Q: The target is the HYR domain-containing protein from Dreissena polymorpha.

Target sequence: MTDVTPPMYAECPSLLVFYADKSHDFTTVNWQEPLHSDNAGLAGTVARQVRGPSPGTVVQVGEYTVVYQAWDSENNTSNCEIQLAVKR

Starting minibinder: SDPAADKEVIEYYPYYYSLAENGKLTKRDLREFKRKMDKILPKVSEQLRKSYEILYRSLAARAKPD

Here is the predicted structure of the unmutated complex.
Amino acid sequence: MTDVTPPMYAECPSLLVFYADKSHDFTTVNWQEPLHSDNAGLAGTVARQVRGPSPGTVVQVGEYTVVYQAWDSENNTSNCEIQLAVKR
Amino acid sequence: SDPAADKEVIEYYPYYYSLAENGKLTKRDLREFKRKMDKILPKVSEQLRKSYEILYRSLAARAKPD
């Protein structure tokens, strides 16, 4: 079996929504970072966040793009792009 | 905690995120960020202190050598 498929993410949500506390225009955001695998089922590839706010941090009201990127052993890449909204 | 201090800390974040996203964040930028934050952190809430610690580690993983 040949491994020609780029890494896949088990969970890559398209949108995450958080609401700011009524006393200020920010909140702590958090999410489970996307898990990744390839079709070969071998040692996992490393996914890392390359854009946007990090989980566990305080984020002001606004819209953000969070991007995770992974490479497999064949140097194929895939991105998990999540839209992040912090609303009033 | 001091709400004005909390806001000041958060207002620094976009600049450093932008440097990281554009591949321009250096270890010197991180040292300057820490220097600024060390002055403000005694006044901020626990929520903001924890947020800063997470942010700093995330940025450090992306920083380039000076």

The structures and binding effects here are model predictions, so experiments might show something different.

Is L48F likely to strengthen binding?

A: No, it probably weakens it. Binder Leu48, in helix 3, rests against target Phe26 and Val58, and phenylalanine meets the same pair. The rigid ring may fit less well, though the contacts alone don't explain the loss. The starting sequence remains the working design.

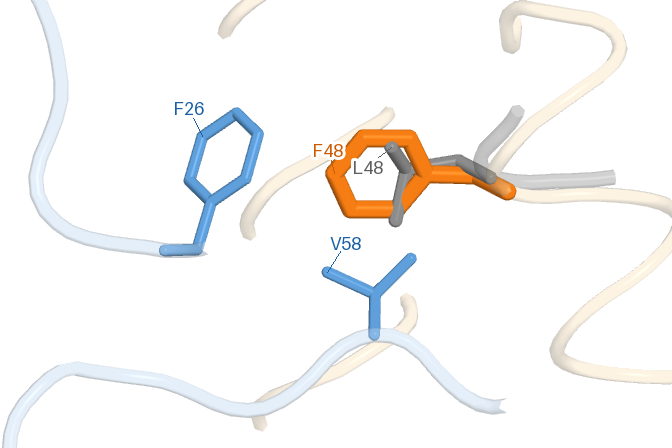
L48F beside target Phe26 and Val58, with the old side chain gray, the new one orange and target residues blue. The close-ups each come from a single predicted structure, whose polar contacts are dashed; the description keeps to bonds found in a majority of the models.

Q: What happens when the binder carries I10L and K64R?

A: Binding probably improves, and this mutant becomes the working design. In helix 1, Ile10 touches target Phe26, Val58 and Gln60, while Leu10 keeps Phe26 and makes a backbone hydrogen bond with Gln60. Loop position 64 has no lasting contact either way. Elsewhere, binder Arg62 now lies against target Arg51 and hydrogen-bonds to the Gly52 backbone. Neither mutation can be credited alone.

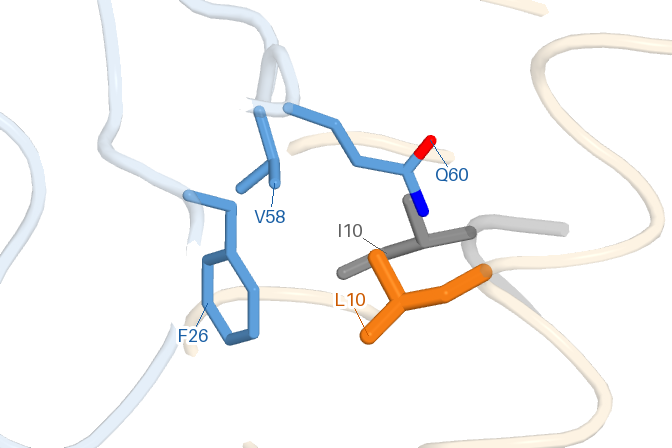
I10L with target Phe26, Val58 and Gln60.

Q: True or false: L48P with S51K strengthens binding.

A: False; predicted binding gets far weaker. Binder Leu48 and Ser51 both touch target Val58, and the serine also meets Thr57 and hydrogen-bonds to the Val58 backbone. The mutant cannot be placed reliably on the target. Proline may distort helix 3, and lysine may crowd the target's strand.

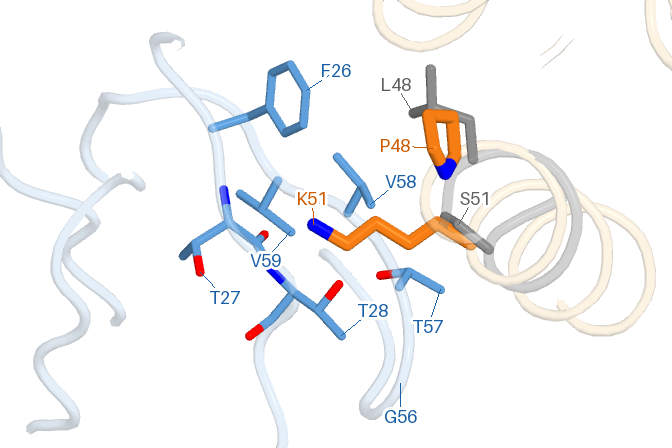
L48P and S51K overlaid on the earlier pose, near target Phe26, Thr57 and Val58.

Q: Is Q47M a favourable change?

A: No, it is predicted to be strongly unfavourable. Gln47, in the binder's helix 3, hydrogen-bonds to target Thr28 and leans on Val58. Methionine is similar in size but lacks the amide, which may be why no dependable binding arrangement emerges.

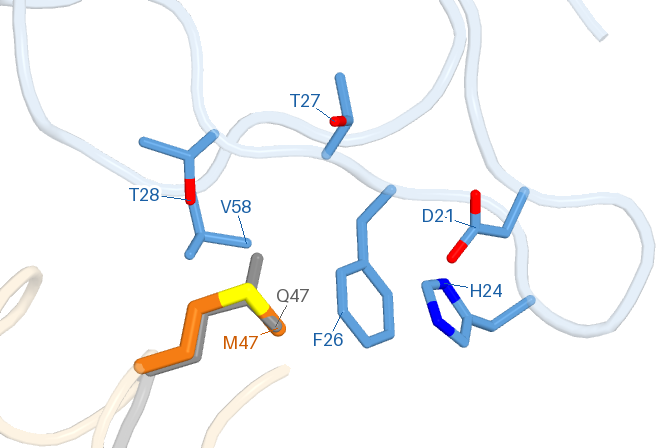
Q47M with target Phe26, Thr28 and Val58.

Q: For L48S with S51V, which way does binding move?

A: Sharply downward in the prediction, with the binder's placement uncertain. Serine at 48 offers target Val58 little hydrophobic surface, and valine at 51 lacks the hydroxyl for bonding to its backbone. Either loss could be responsible.

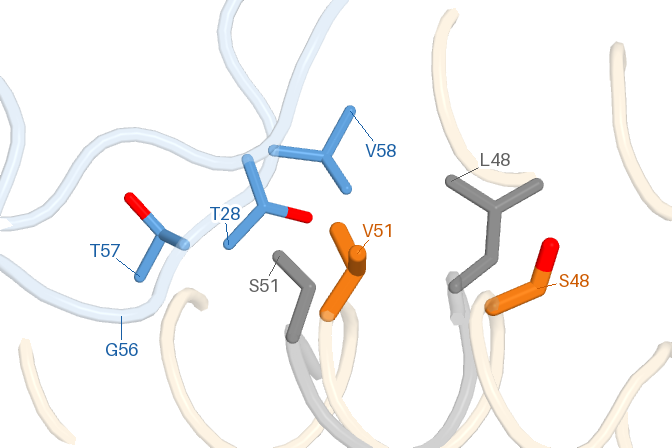
L48S and S51V overlaid on the earlier pose, near target Thr28, Thr57 and Val58.

Q: Would E21T with S51D bind any differently from the working design?

A: Yes, probably far more weakly. Binder Glu21, in helix 1, lies against target Arg51 and hydrogen-bonds to the Gly52 backbone. Threonine shortens that reach and removes the charge, while aspartate adds a charge where binder Ser51 meets the target's strand. No trustworthy complex emerges, and this pair alone cannot separate the effects.

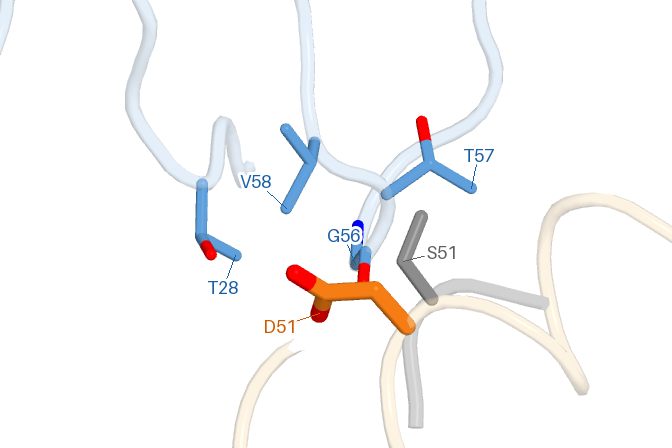
S51D from the double mutant, overlaid on the earlier pose near target Thr57 and Val58.

Q: Is S51D alone likely to strengthen binding?

A: No, it probably weakens it greatly, again leaving no convincing pose. This suffices to account for the previous result and leaves E21T unjudged. The snug site against target Thr57 and Val58 seems to suit a small, neutral hydroxyl, whereas a carboxylate is costly to bury.

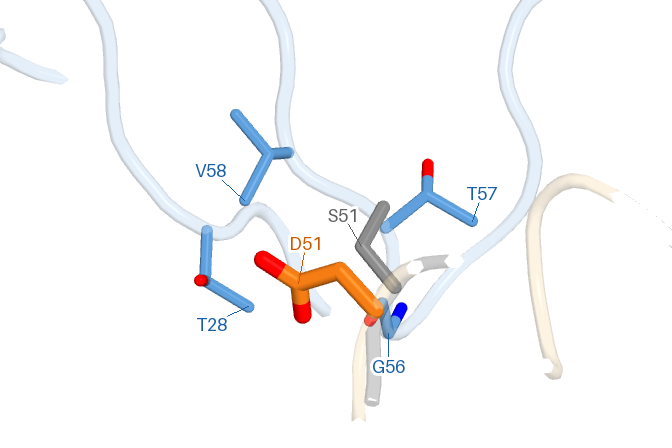
S51D overlaid on the earlier pose, near target Gly56, Thr57 and Val58.

Q: What happens with L10I and R62E?

A: Binding probably deteriorates badly, and the pose becomes unreliable. In the working design, helix 3's Arg62 touches target Val50 and Arg51 and hydrogen-bonds to Ser54 and the Gly52 backbone. Glutamate is shorter and cannot donate such bonds. Since the starting design accommodates Ile10, R62E is the likelier cause, though it isn't isolated.

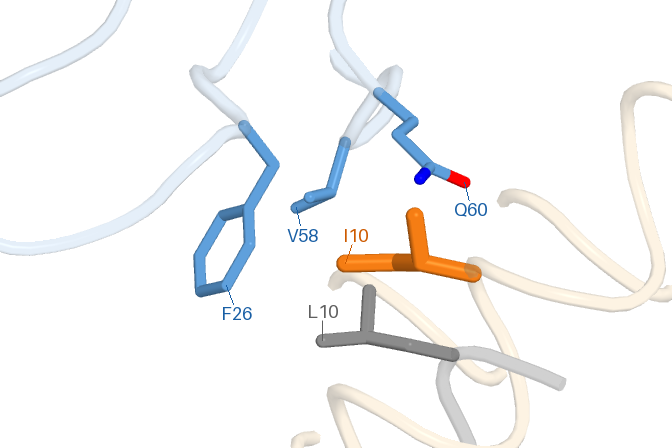
L10I with target Phe26, Val58 and Gln60.

Q: True or false: L10A strengthens binding.

A: False; binding is expected to get much weaker, with no well-defined complex. Binder Leu10 covers target Phe26, and alanine's methyl group is presumably too small to do the same for that aromatic ring.

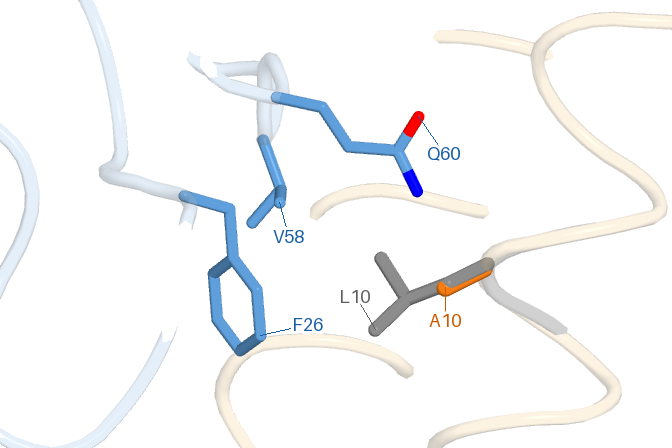
L10A overlaid on the earlier pose, near target Phe26, Val58 and Gln60.

Q: Could you say whether P14Q is favourable?

A: It is predicted to be unfavourable. Proline and glutamine at this helix 1 position both just graze target Gln60, so the local contacts explain little. Binder Arg62 loses its contact with target Arg51, suggesting an indirect effect.

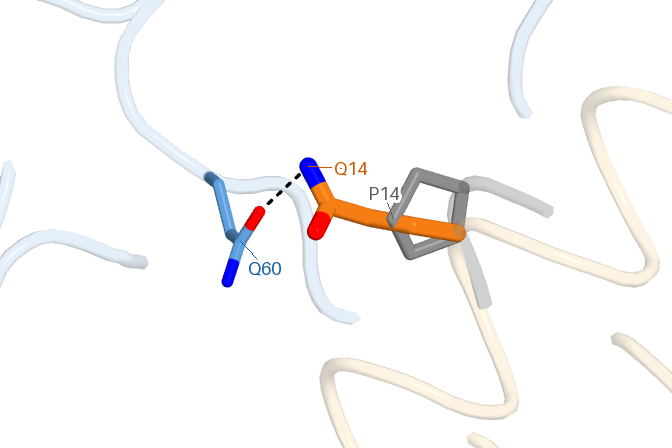
P14Q with target Gln60.

Q: In which direction do Y17M and Q47M together take binding?

A: Steeply downward, by prediction, with no secure placement. Binder Tyr17, in helix 1, lies over target loop residues Gly52 and Pro53 and hydrogen-bonds to the Ser54 backbone. Methionine has neither ring nor hydroxyl, but Q47M is already very damaging alone, so the cost of Y17M is unknown.

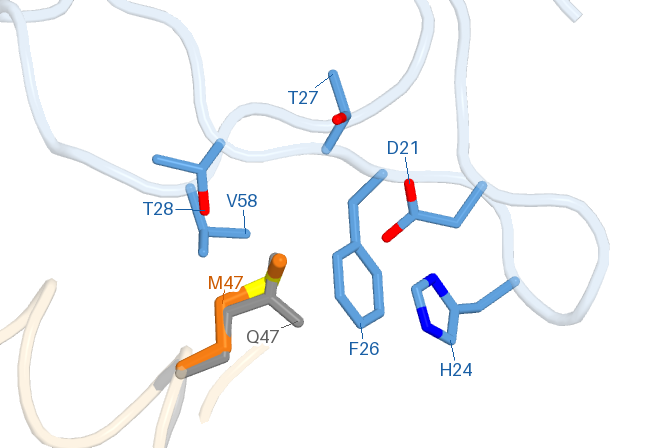
Q47M overlaid on the earlier pose, near target Phe26, Thr28 and Val58.

Q: Would Y13H leave the binder binding any differently?

A: Yes, more strongly in the prediction. Tyr13, in helix 1, only brushes target Val58, whereas histidine settles against it, perhaps because the smaller ring fits more easily. Binder Tyr17 gains a hydrogen bond to target Thr57, although binder Arg62 stops touching target Arg51. Y13H joins I10L and K64R in the working design.

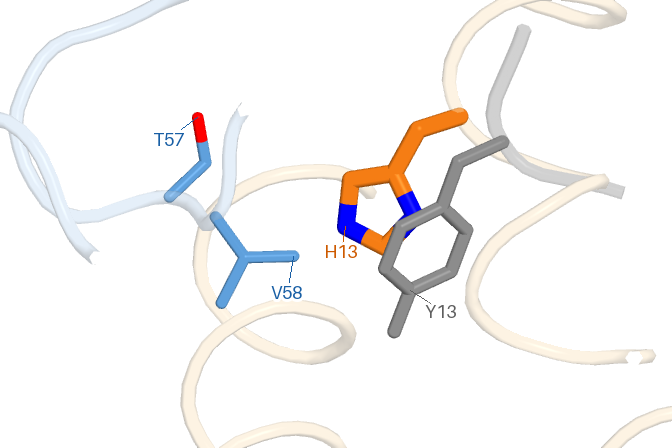
Y13H with target Thr57 and Val58.

Q: Is R62Q likely to strengthen binding?

A: No, it probably weakens it greatly. Binder Arg62 hydrogen-bonds to target Ser54 and the Gly52 backbone, while glutamine merely skims Val50. Binder Tyr17 and Glu21 also lose their bonds to the target's backbone, so arginine's long reach may steady the whole network around this loop.

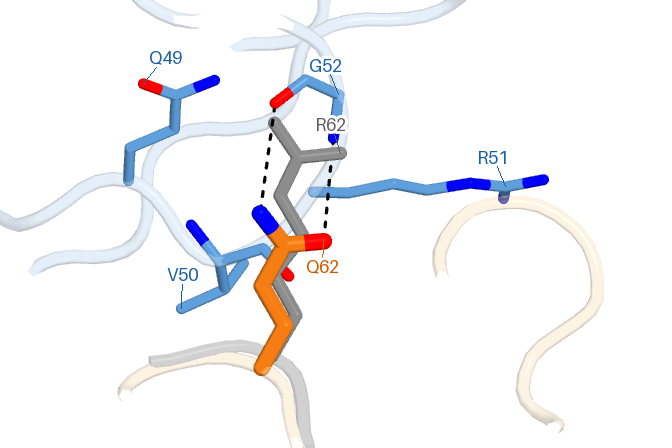
R62Q near target Val50, Arg51 and Gly52, with the old binder overlaid on the new pose.

Q: What happens when the binder carries Y17F and S58Q?

A: Binding probably deteriorates severely. Binder Phe17 still covers target Gly52 and Pro53 but, lacking the hydroxyl, loses the bonds to Ser54 and Thr57. In helix 3, Ser58 hydrogen-bonds to target Ser54, whereas glutamine hardly reaches that residue or Gln49. Binder Arg62 also loses its bond to target Gly52. These polar links appear important, though each mutation's share is unclear.

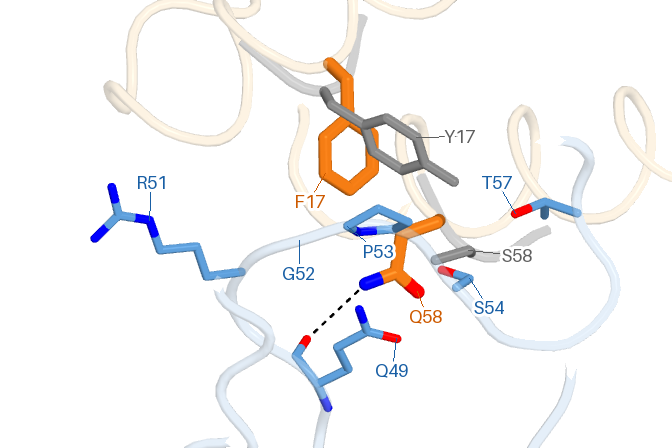
Y17F and S58Q with target Gln49, Gly52, Pro53, Ser54 and Thr57.

Q: True or false: E21Q strengthens binding.

A: False; modelled binding gets far weaker, and no credible pose remains. Glutamine keeps the approximate shape of binder Glu21 but removes its charge, which suggests that attraction to target Arg51 matters.

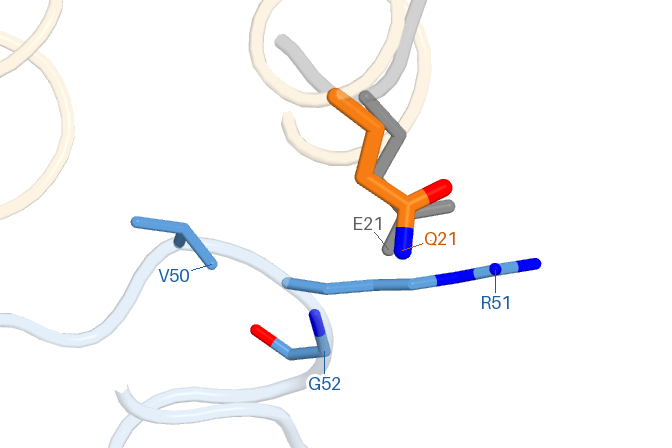
E21Q with target Val50, Arg51 and Gly52.

Q: Is L10A with I54L a favourable change?

A: No, it is expected to be highly unfavourable, with the binder's position unresolved. Ile54, in helix 3, sits against target Gly56 and Thr57. L10A alone already does great harm, so this shows only that leucine at 54 doesn't rescue it.

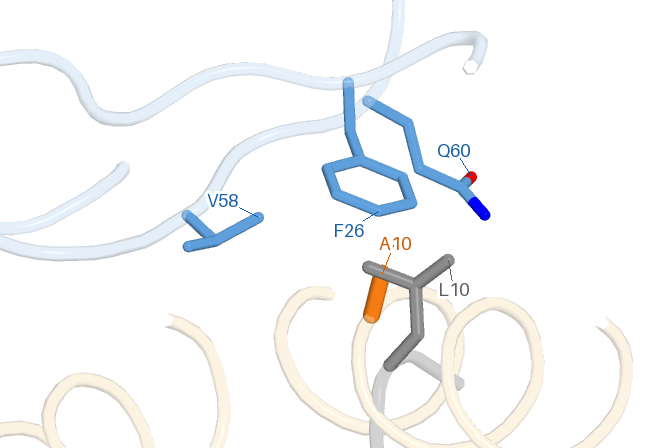
L10A with target Phe26, Val58 and Gln60.

Q: For E21D with A61R, which way does binding move?

A: Upward, in the prediction, and both mutations enter the working design. Binder Asp21 keeps the negative charge, the contact with target Arg51 and the bond to the Gly52 backbone. Position 61, in helix 3, has no persistent contact before or after, while binder Arg62 gains a hydrogen bond to the target's Val50 backbone. The shorter acid may let that arginine shift, but either mutation could contribute.

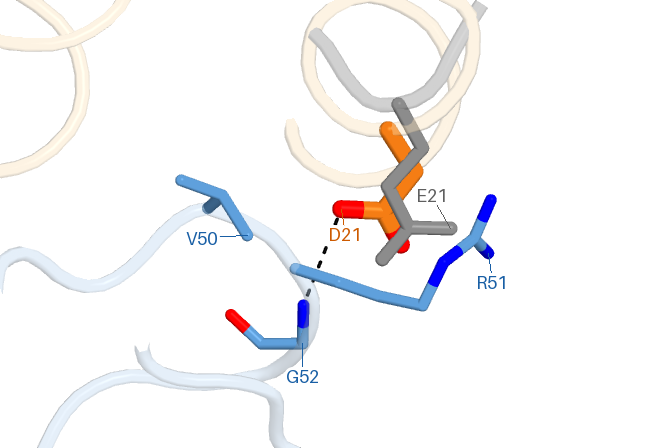
E21D with target Val50, Arg51 and Gly52.

Q: Which design is best overall?

A: The one carrying I10L, Y13H, E21D, A61R and K64R. It is predicted to bind far better than the start, with a confidently modelled interface.

Final sequence: SDPAADKEVLEYHPYYYSLADNGKLTKRDLREFKRKMDKILPKVSEQLRKSYEILYRSLARRARPD

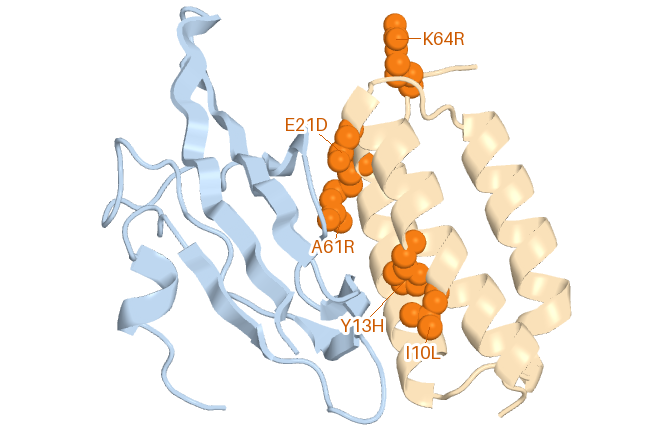
The final complex, with the target pale blue, the binder pale orange and side chains that differ from the start as orange spheres.

Q: What does this target want from a binder?

A: The predictions favour well-fitted cover for target Phe26 and Val58, supplied by binder Leu10, Leu48 and His13. Along the same strands, they favour Gln47's amide for target Thr28 and Ser51's small hydroxyl for the target's Val58 backbone, with binder Ile54 packed alongside.

Around the target's stretch from Val50 to Ser54, they favour a polar network from the binder: an acid at 21, a long hydrogen-bond donor in Arg62 and, less certainly for each alone, the hydroxyls of Tyr17 and Ser58.

They argue against shrinking binder position 10 to alanine, enlarging 48 to phenylalanine, putting methionine at 47 or a negative charge at 51, neutralising 21, and replacing Pro14 or Arg62 with glutamine.